# A nanobody against a carboxymuconolactone decarboxylase family protein

The target is a carboxymuconolactone decarboxylase family protein from *Chengkuizengella*, possibly a single domain of it. The site is helical, with acidic and small side chains along one stretch and basic and aromatic ones nearby. The structures and binding effects described here, however plausible, are computed rather than measured.

Target sequence: MSFDKGISNIKEIAGADGIHAVEAIQDLHPDIHKYIVQFGFGEIYSRSELDRKQQEMITISCLITLGDTANQLRFHFKAALNIGITPQELFGIVIHCIPYAGFPRVLNALQIAKEIIDEAN

Starting nanobody: QVQLQESGGGLVQPGGSLRLSCAASGSTSGIAFIGWYRQVPGKERELVATISTSGRTIFADSARGRFTISRGNAKNTVYLQMNNLKPEDTAVYYCWSFEGLGGFRSTWGQGTQVTVSS

A model of the two together, with the target as the first chain:
């Protein structure tokens, strides 16, 4: 069942912090929690074309470009570090977005990345 | 900033019980989960049990059925009731809080030793 796979993938990608973050969504709305776990992490992240680092690079780039995604960026920056993306690589991902997302969105993301990296030290 | 203070640790015989408590203070309105991790020397910290503001619980398999977690009336105090303790439960128990959607941040207490002597 994709729900159980979603929980397993969240543990692998984002650890206990990730599980708690996703479980907090259930208090907002249980159907949204189910869609995130079952579809987002259970089906999409279970595809085999991209490895975990590649998946997180894509997700982060999309979130930066959307904007107004600070909470999701905090989750995925932590997840990126957890799966072995280095701080140097994380800054590289964020900076690479400048020509496509623009300086304001990238500056917002850079501040969040700095905070997450500082928390990990 | 959240501060966490644990108490209730100590020495207990196998099969015995202990109750840990954790008081949260400071900027507590954003806490989504609070509870305990534990650490055996030489190993990584591992989840024991956490509880959300709505009362939902998450337990490690090793704790399920033997441990219960509850919130105090003020909701800034959390209790871990540990029953049927085994030597492998010997560890430092850390209170842990998680801010969830408001910041995705966590805070650790200083830890309290639980020793189950065989």
């Amino acid at each position: 069942m994709s729900f159980d796979k979603g929980i397993s993938n969240i543990k692998e990608i984002a650890g206990a912090d990730g599980i708690h973050a996703v479980e907090a969504i259930q208090d907002l709305h249980p159907d949204i929690h189910k869609y995130i776990v079952q579809f987002g992490f259970g089906e999409i992240y279970s595809r085999s074309e991209l490895d975990r680092k590649q998946q997180e690079m894509i997700t982060i780039s999309c979130l930066i470009t959307l904007g107004d995604t600070a909470n999701q960026l905090r989750f995925h920056f932590k997840a990126a570090l957890n799966i072995g993306i280095t701080p140097q690589e994380l800054f590289g991902i964020v900076i690479h977005c400048i020509p496509y997302a623009g300086f304001p969105r990238v500056l917002n993301a850079l501040q969040i990345a700095k905070e997450i990296i500082d928390e990990a030290n | 900033q959240v501060q966490l203070q644990e108490s209730g640790g100590g020495l207990v015989q196998p099969g015995g019980s202990l109750r840990l408590s954790c008081a949260a203070s400071g900027s507590t309105s954003g806490i989504a989960f609070i509870g305990w991790y534990r650490q055996v020397p030489g190993k990584e910290r591992e989840l024991v049990a956490t509880i959300s503001t709505s009362g939902r619980t998450i337990f490690a398999d090793s704790a399920r059925g033997r441990f219960t977690i509850s919130r105090g009336n003020a909701k800034n105090t959390v209790y871990l009731q540990m029953n049927n303790l085994k030597p492998e439960d010997t560890a430092v128990y850390y209170c842990w809080s998680f801010e969830g959607l408001g910041g995705f941040r966590s805070t650790w207490g200083q830890g309290t030793q639980v020793t189950v002597s065989s």

Numbering is sequential along each chain, following no antibody scheme. Initially, the nanobody's CDR1 and CDR2 face target residues between His20 and Asp27, while CDR3 extends from His20 to Asn71, Arg74, Phe75 and Lys78. Each mutant is made from, and compared with, the best design so far: the incumbent.

## The CDR loops along the helices

Binding is examined for W96F with L101Y and G102S, and the prediction is a large loss against the starting design. Originally, binder Trp96 rests on target His20, Leu101 meets target Ile25 and Leu28, and Gly102 grazes target Asn71. The mutant has no reliable placement, so no change can be singled out.

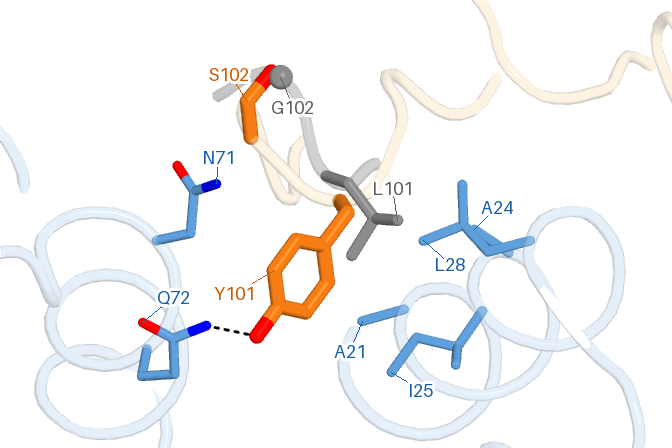
L101Y and G102S near target Ile25, Leu28 and Asn71, with old side chains gray, new ones orange and target residues blue. Dashes in these pictures mark polar contacts in a single prediction; only those that persist from model to model count as bonds in the text.

The complex carrying F33Y, R56S and G102D is predicted to hold far less tightly than the incumbent's. Binder Phe33 normally covers target His20, Glu23 and Ala24, and Arg56 pairs with target Glu23. The new binding mode is uncertain, but removing a positive charge and adding a negative one may suit this acidic site poorly.

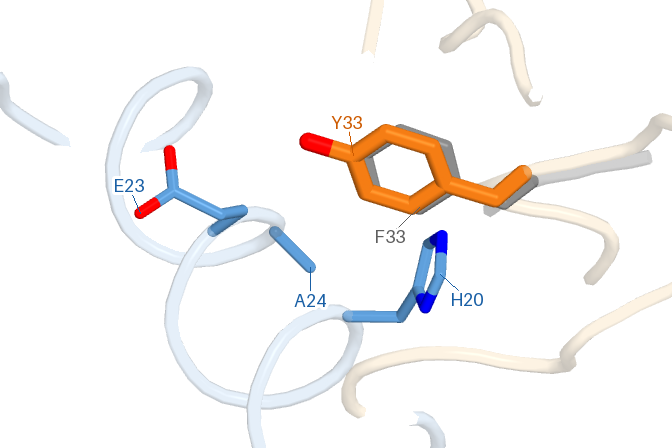
F33Y beside target His20, Glu23 and Ala24.

For S54H with G102P and F104Y, the predicted verdict is an improvement. Binder His54 keeps serine's hydrogen bond to target Asp27 and adds packing, while the backbone of Pro102 bonds to target Arg74. Tyr104 retains phenylalanine's contacts with target Ala21, Arg74 and Phe75, leaves Asn71, and gains Asp17 and a hydrogen bond to the Gly18 backbone. These gains may together outweigh the loss of binder Arg56's salt bridge to target Glu23. All three changes are carried forward.

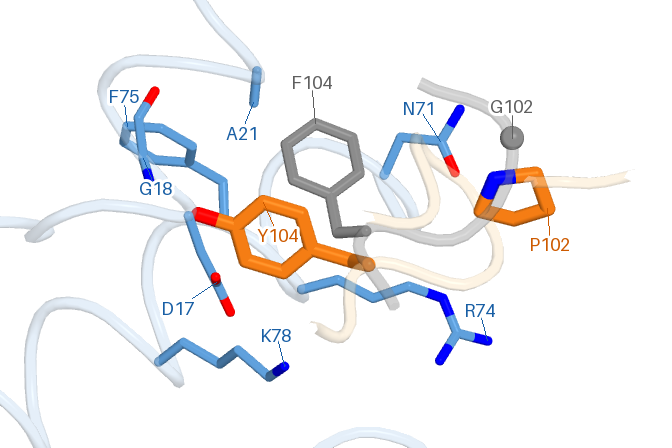
F104Y and G102P among target Asp17, Gly18, Ala21, Arg74, Phe75 and Lys78.

## Around target His20 and Glu23

The W96D mutant's affinity is estimated to be far below the incumbent's, and no dependable complex emerges. Binder Trp96 lies against target Ala16 and His20. Aspartate probably fails to replace that broad surface, and it brings negative charge near target Asp17.

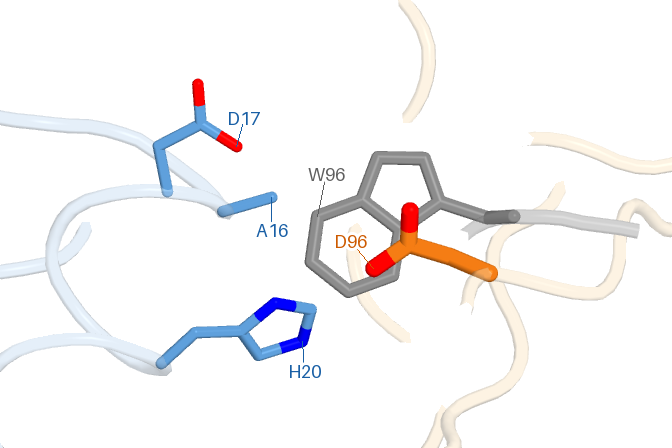
W96D beside target Ala16, Asp17 and His20.

Testing F33T, I58L and F98L together gives a large predicted loss, with no trustworthy orientation. In the incumbent, binder Phe33 and Phe98 both contact target His20, and Ile58 leans on target Glu23. Removing both rings plausibly strips the cover from this helix, though their separate roles are unresolved.

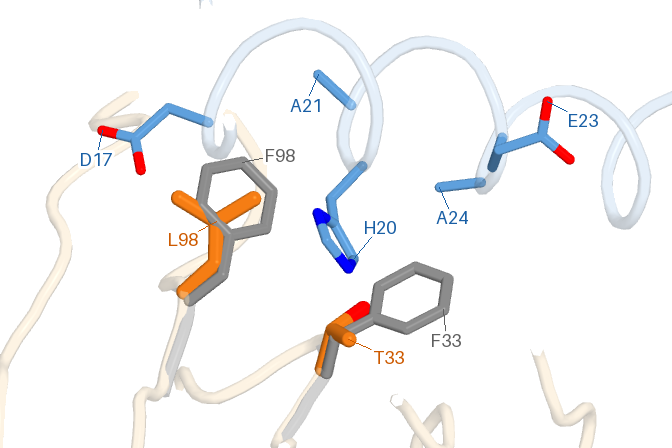
F98L and F33T, laid onto the earlier design's pose, near target Asp17, His20, Ala21, Glu23 and Ala24.

With T50K, the modelled complex binds more tightly than the incumbent's. Like threonine, binder Lys50 packs against target His20 and hydrogen-bonds to it, but the longer, positive side chain also forms a salt bridge with target Glu23, a likely source of the gain. Nearby, binder Tyr37 gains a hydrogen bond to target His20 and Ser52 one to target Asp27, while packing on target Ala16 is lost. T50K is retained.

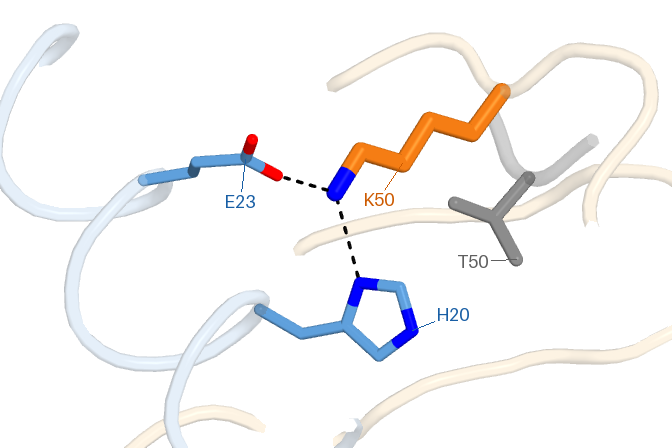
T50K beside target His20 and Glu23.

## The two flanks of the site

The computed outcome for H54N, R56H and Y104Q is a severe setback. Binder Asn54 still engages target Asp27, but His56 merely packs where arginine hydrogen-bonded to target Gln26 and the Glu23 backbone and, by now, formed a salt bridge with Asp27. Binder Gln104 keeps target Ala21, Phe75 and Lys78 but loses Asp17 and Gly18. Either flank could account for the decline.

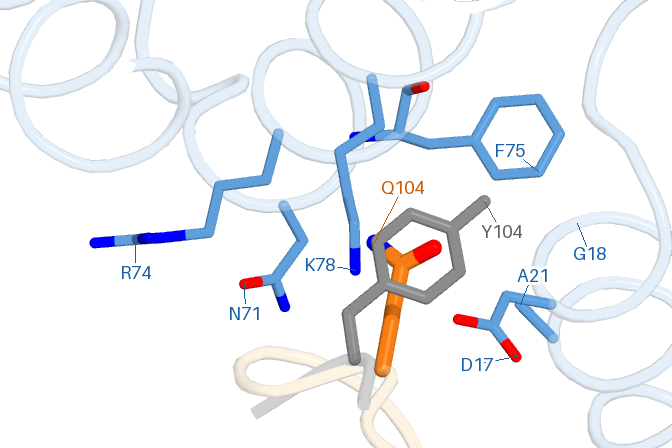
Y104Q among target Asp17, Gly18, Ala21, Phe75 and Lys78.

For A32K with L101F and S106H, estimated affinity is higher than the incumbent's. Binder Lys32 packs against target Ala24, which alanine only brushed. Phe101 extends leucine's contact with target Asn71 to Ala21, Arg74 and Phe75, and His106 adds packing to serine's hydrogen bond with target Asp17. Larger side chains seem to fill the interface better, although the credit cannot be divided. This mutant becomes the incumbent.

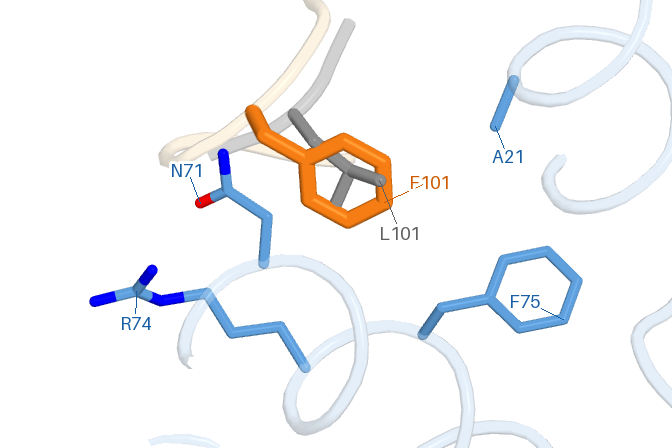
L101F against target Ala21, Asn71, Arg74 and Phe75.

Binding of the I58Q, F98K and H106R mutant is predicted to fall sharply, and its placement is unresolved. The changes disturb binder Ile58 on target Glu23, Phe98 across target Asp17, His20 and Ala21, and His106 on target Asp17. Positive charge near an aspartate looks attractive, but flexible chains may substitute poorly for fitted rings.

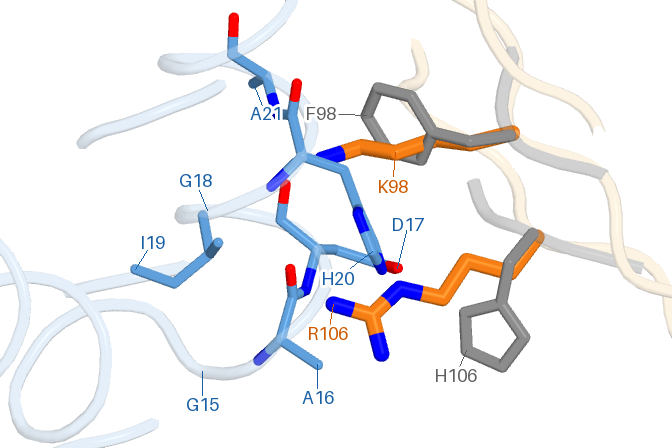
F98K and H106R, laid onto the earlier design's pose, near target Asp17, His20 and Ala21.

The complex formed with S52F, F101Y and Y104M is expected to be much weaker than the incumbent's, and its geometry is uncertain. Phenylalanine cannot make binder Ser52's hydrogen bond to target Asp27. The other changes add a hydroxyl and remove a ring where the binder meets target Ala21 and Phe75. Any of these could be responsible.

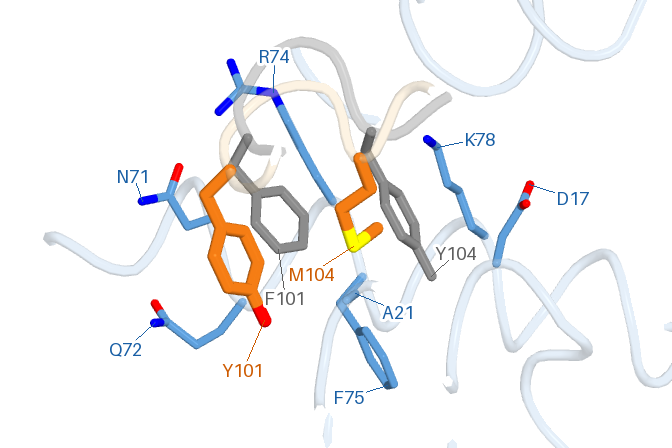
Y104M and F101Y near target Ala21, Asn71, Arg74, Phe75 and Lys78.

For S52N, W96Y and Y104R, the prediction is a major setback without a credible docking arrangement. The changes alter the binder's bond to target Asp27, shrink the ring on target His20, and put positive charge near target Arg74 and Lys78. Repulsion there is possible but not isolated.

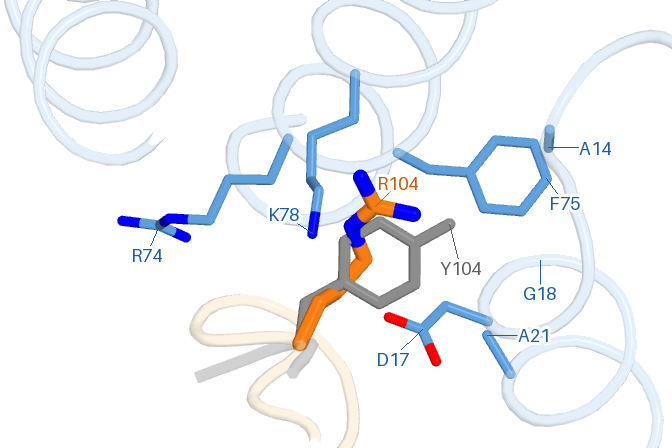
Y104R, laid onto the earlier design's pose, near target Asp17, Arg74, Phe75 and Lys78.

## CDR2 and the acidic patch

The affinity of R56E is estimated to be much lower than the incumbent's. Binder Arg56 donates hydrogen bonds to target Gln26 and the Glu23 backbone and pairs with Asp27. The mutant settles into no clear position, consistent with glutamate losing those bonds and repelling the target's acids.

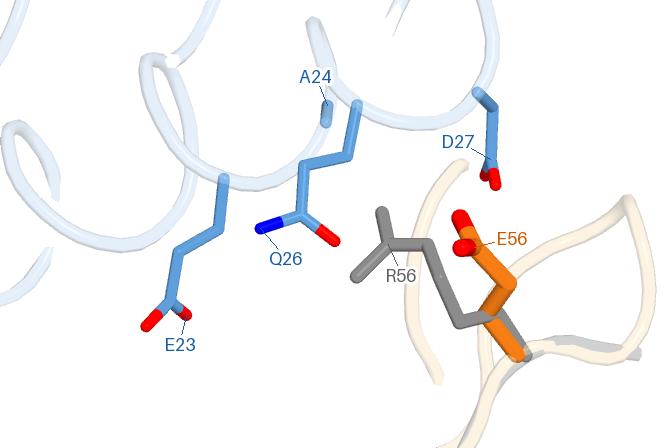
R56E, laid onto the earlier design's pose, near target Glu23, Gln26 and Asp27.

Examining K50T, H54S and F101L, which restore starting residues, gives a predicted loss against the incumbent. Binder Thr50 keeps target His20 but forfeits the Glu23 salt bridge, and Ser54 hydrogen-bonds to target Asp27 where histidine packed. Leu101 keeps target Asn71 and Arg74 but loses Ala21 and Phe75. The result supports the incumbent's residues as a group.

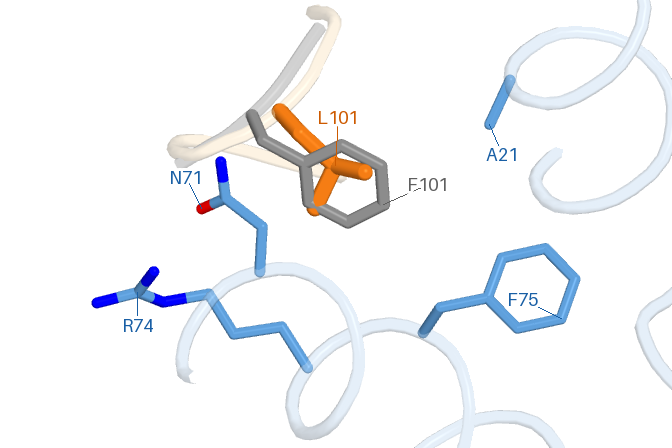
F101L beside target Ala21, Asn71, Arg74 and Phe75.

The S52K complex is modelled as far less tight than the incumbent's, with no convincing fit. Binder Ser52 hydrogen-bonds to target Asp27, which lysine should complement in charge. The contacts leave the loss unexplained, though room may be limited: the larger phenylalanine and asparagine also appear only in poorly faring mutants.

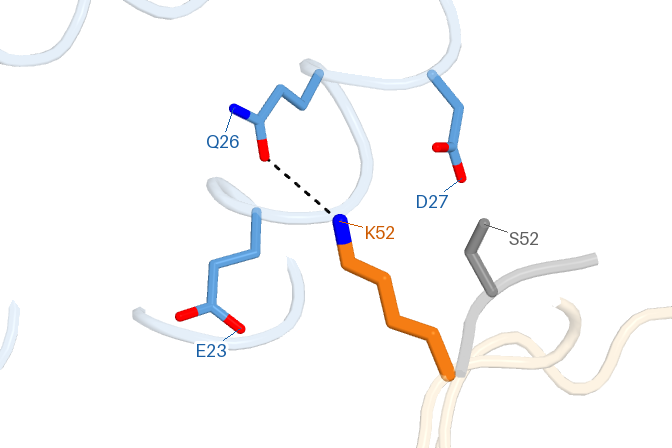
S52K near target Glu23, Gln26 and Asp27.

R56G amounts to a large predicted setback. Binder Gly56 makes no lasting contact, giving up arginine's hold on target Glu23, Gln26 and Asp27, and the distant bond from binder Tyr104 to target Gly18 also disappears. Since glycine brings no repelling charge, arginine's own interactions appear to matter.

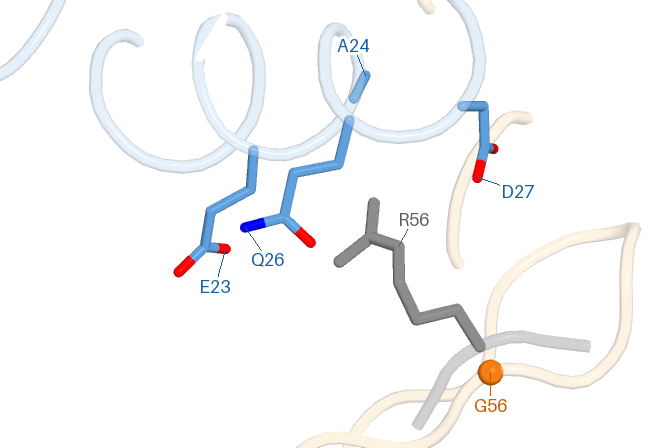
R56G near target Glu23, Gln26 and Asp27.

## CDR3 and the patch around target Phe75

Estimated affinity for Y104N is far below the incumbent's. Binder Tyr104 spans target Asp17, Gly18, Ala21, Arg74, Phe75 and Lys78, whereas asparagine retains only Lys78. Binder Phe101 also loses target Ala21. A new backbone bond from binder Gly103 to target Lys78 apparently cannot compensate for the missing ring.

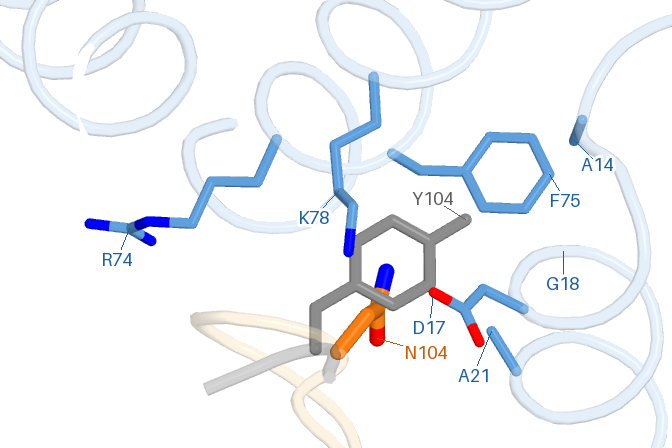
Y104N among target Asp17, Gly18, Ala21, Arg74, Phe75 and Lys78.

When Y104P is assessed, predicted binding drops steeply. Binder Pro104 touches target Asp17, Arg74 and Lys78 but loses Gly18, Ala21 and Phe75, while Phe101 parts from target Ala21, Arg74 and Phe75. As with asparagine, the backbone bond to target Lys78 survives, suggesting that tyrosine's value lies in its side chain, which may also support binder Phe101.

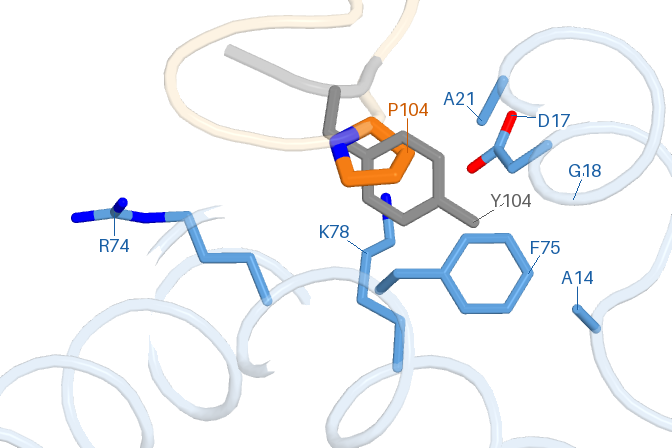
Y104P among target Asp17, Gly18, Ala21, Arg74, Phe75 and Lys78.

The complex combining F98D, F101I and Y104N is predicted to bind much less tightly than the incumbent's and cannot be placed reliably. Each change removes a binder ring from target Ala21, and aspartate adds negative charge near target Asp17. Y104N is already damaging alone, so the other contributions remain unknown.

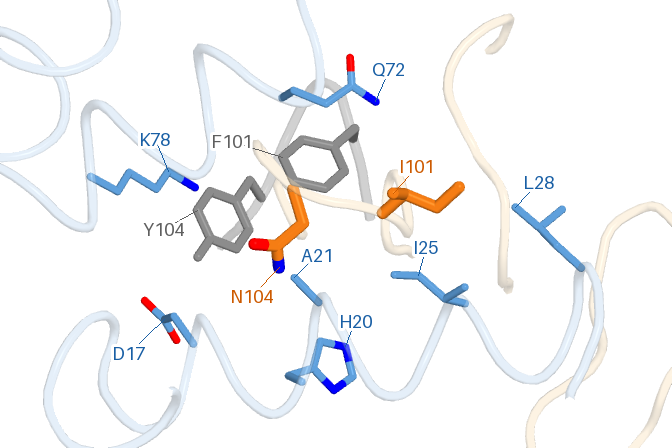
Y104N and F101I near target Asp17, His20, Ala21 and Lys78.

## What the target wants from a binder

The best design carries A32K, T50K, S54H, L101F, G102P, F104Y and S106H. It is predicted to bind far better than the starting nanobody, with a confidently modelled interface.

Final sequence: QVQLQESGGGLVQPGGSLRLSCAASGSTSGIKFIGWYRQVPGKERELVAKISTHGRTIFADSARGRFTISRGNAKNTVYLQMNNLKPEDTAVYYCWSFEGFPGYRHTWGQGTQVTVSS

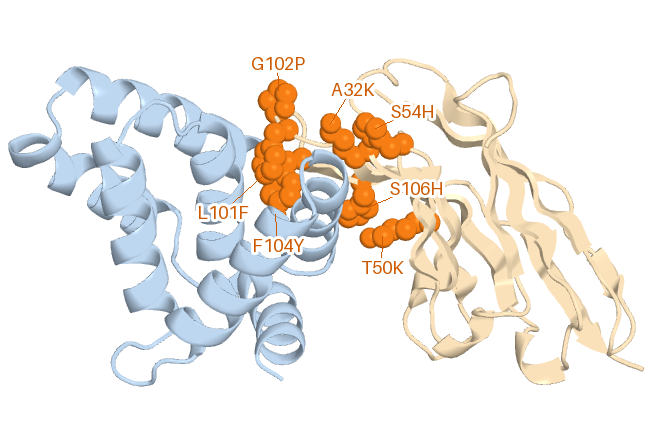
The whole final complex, with the target pale blue, the binder pale orange and side chains that differ from the start as orange spheres.

On the acidic patch, the predictions favor long, positive side chains at specific binder positions: Lys50 for target Glu23 and Arg56 for target Gln26 and Asp27, with a small hydrogen-bonding serine at 52. They also favor aromatic cover, with binder Trp96 on target His20 and Tyr104 reaching from target Gly18 to Phe75 and Lys78.

Binder Phe33 and Phe98 around target His20, and Phe101 against target Ala21 and Phe75, fit the same pattern but are tested only in combination. So are Lys32, His54, Pro102 and His106.

The predictions disfavor acids at binder positions 56 and 96, removal of the Arg56 side chain, lysine at 52 despite its complementary charge, and small, nonaromatic replacements for Tyr104.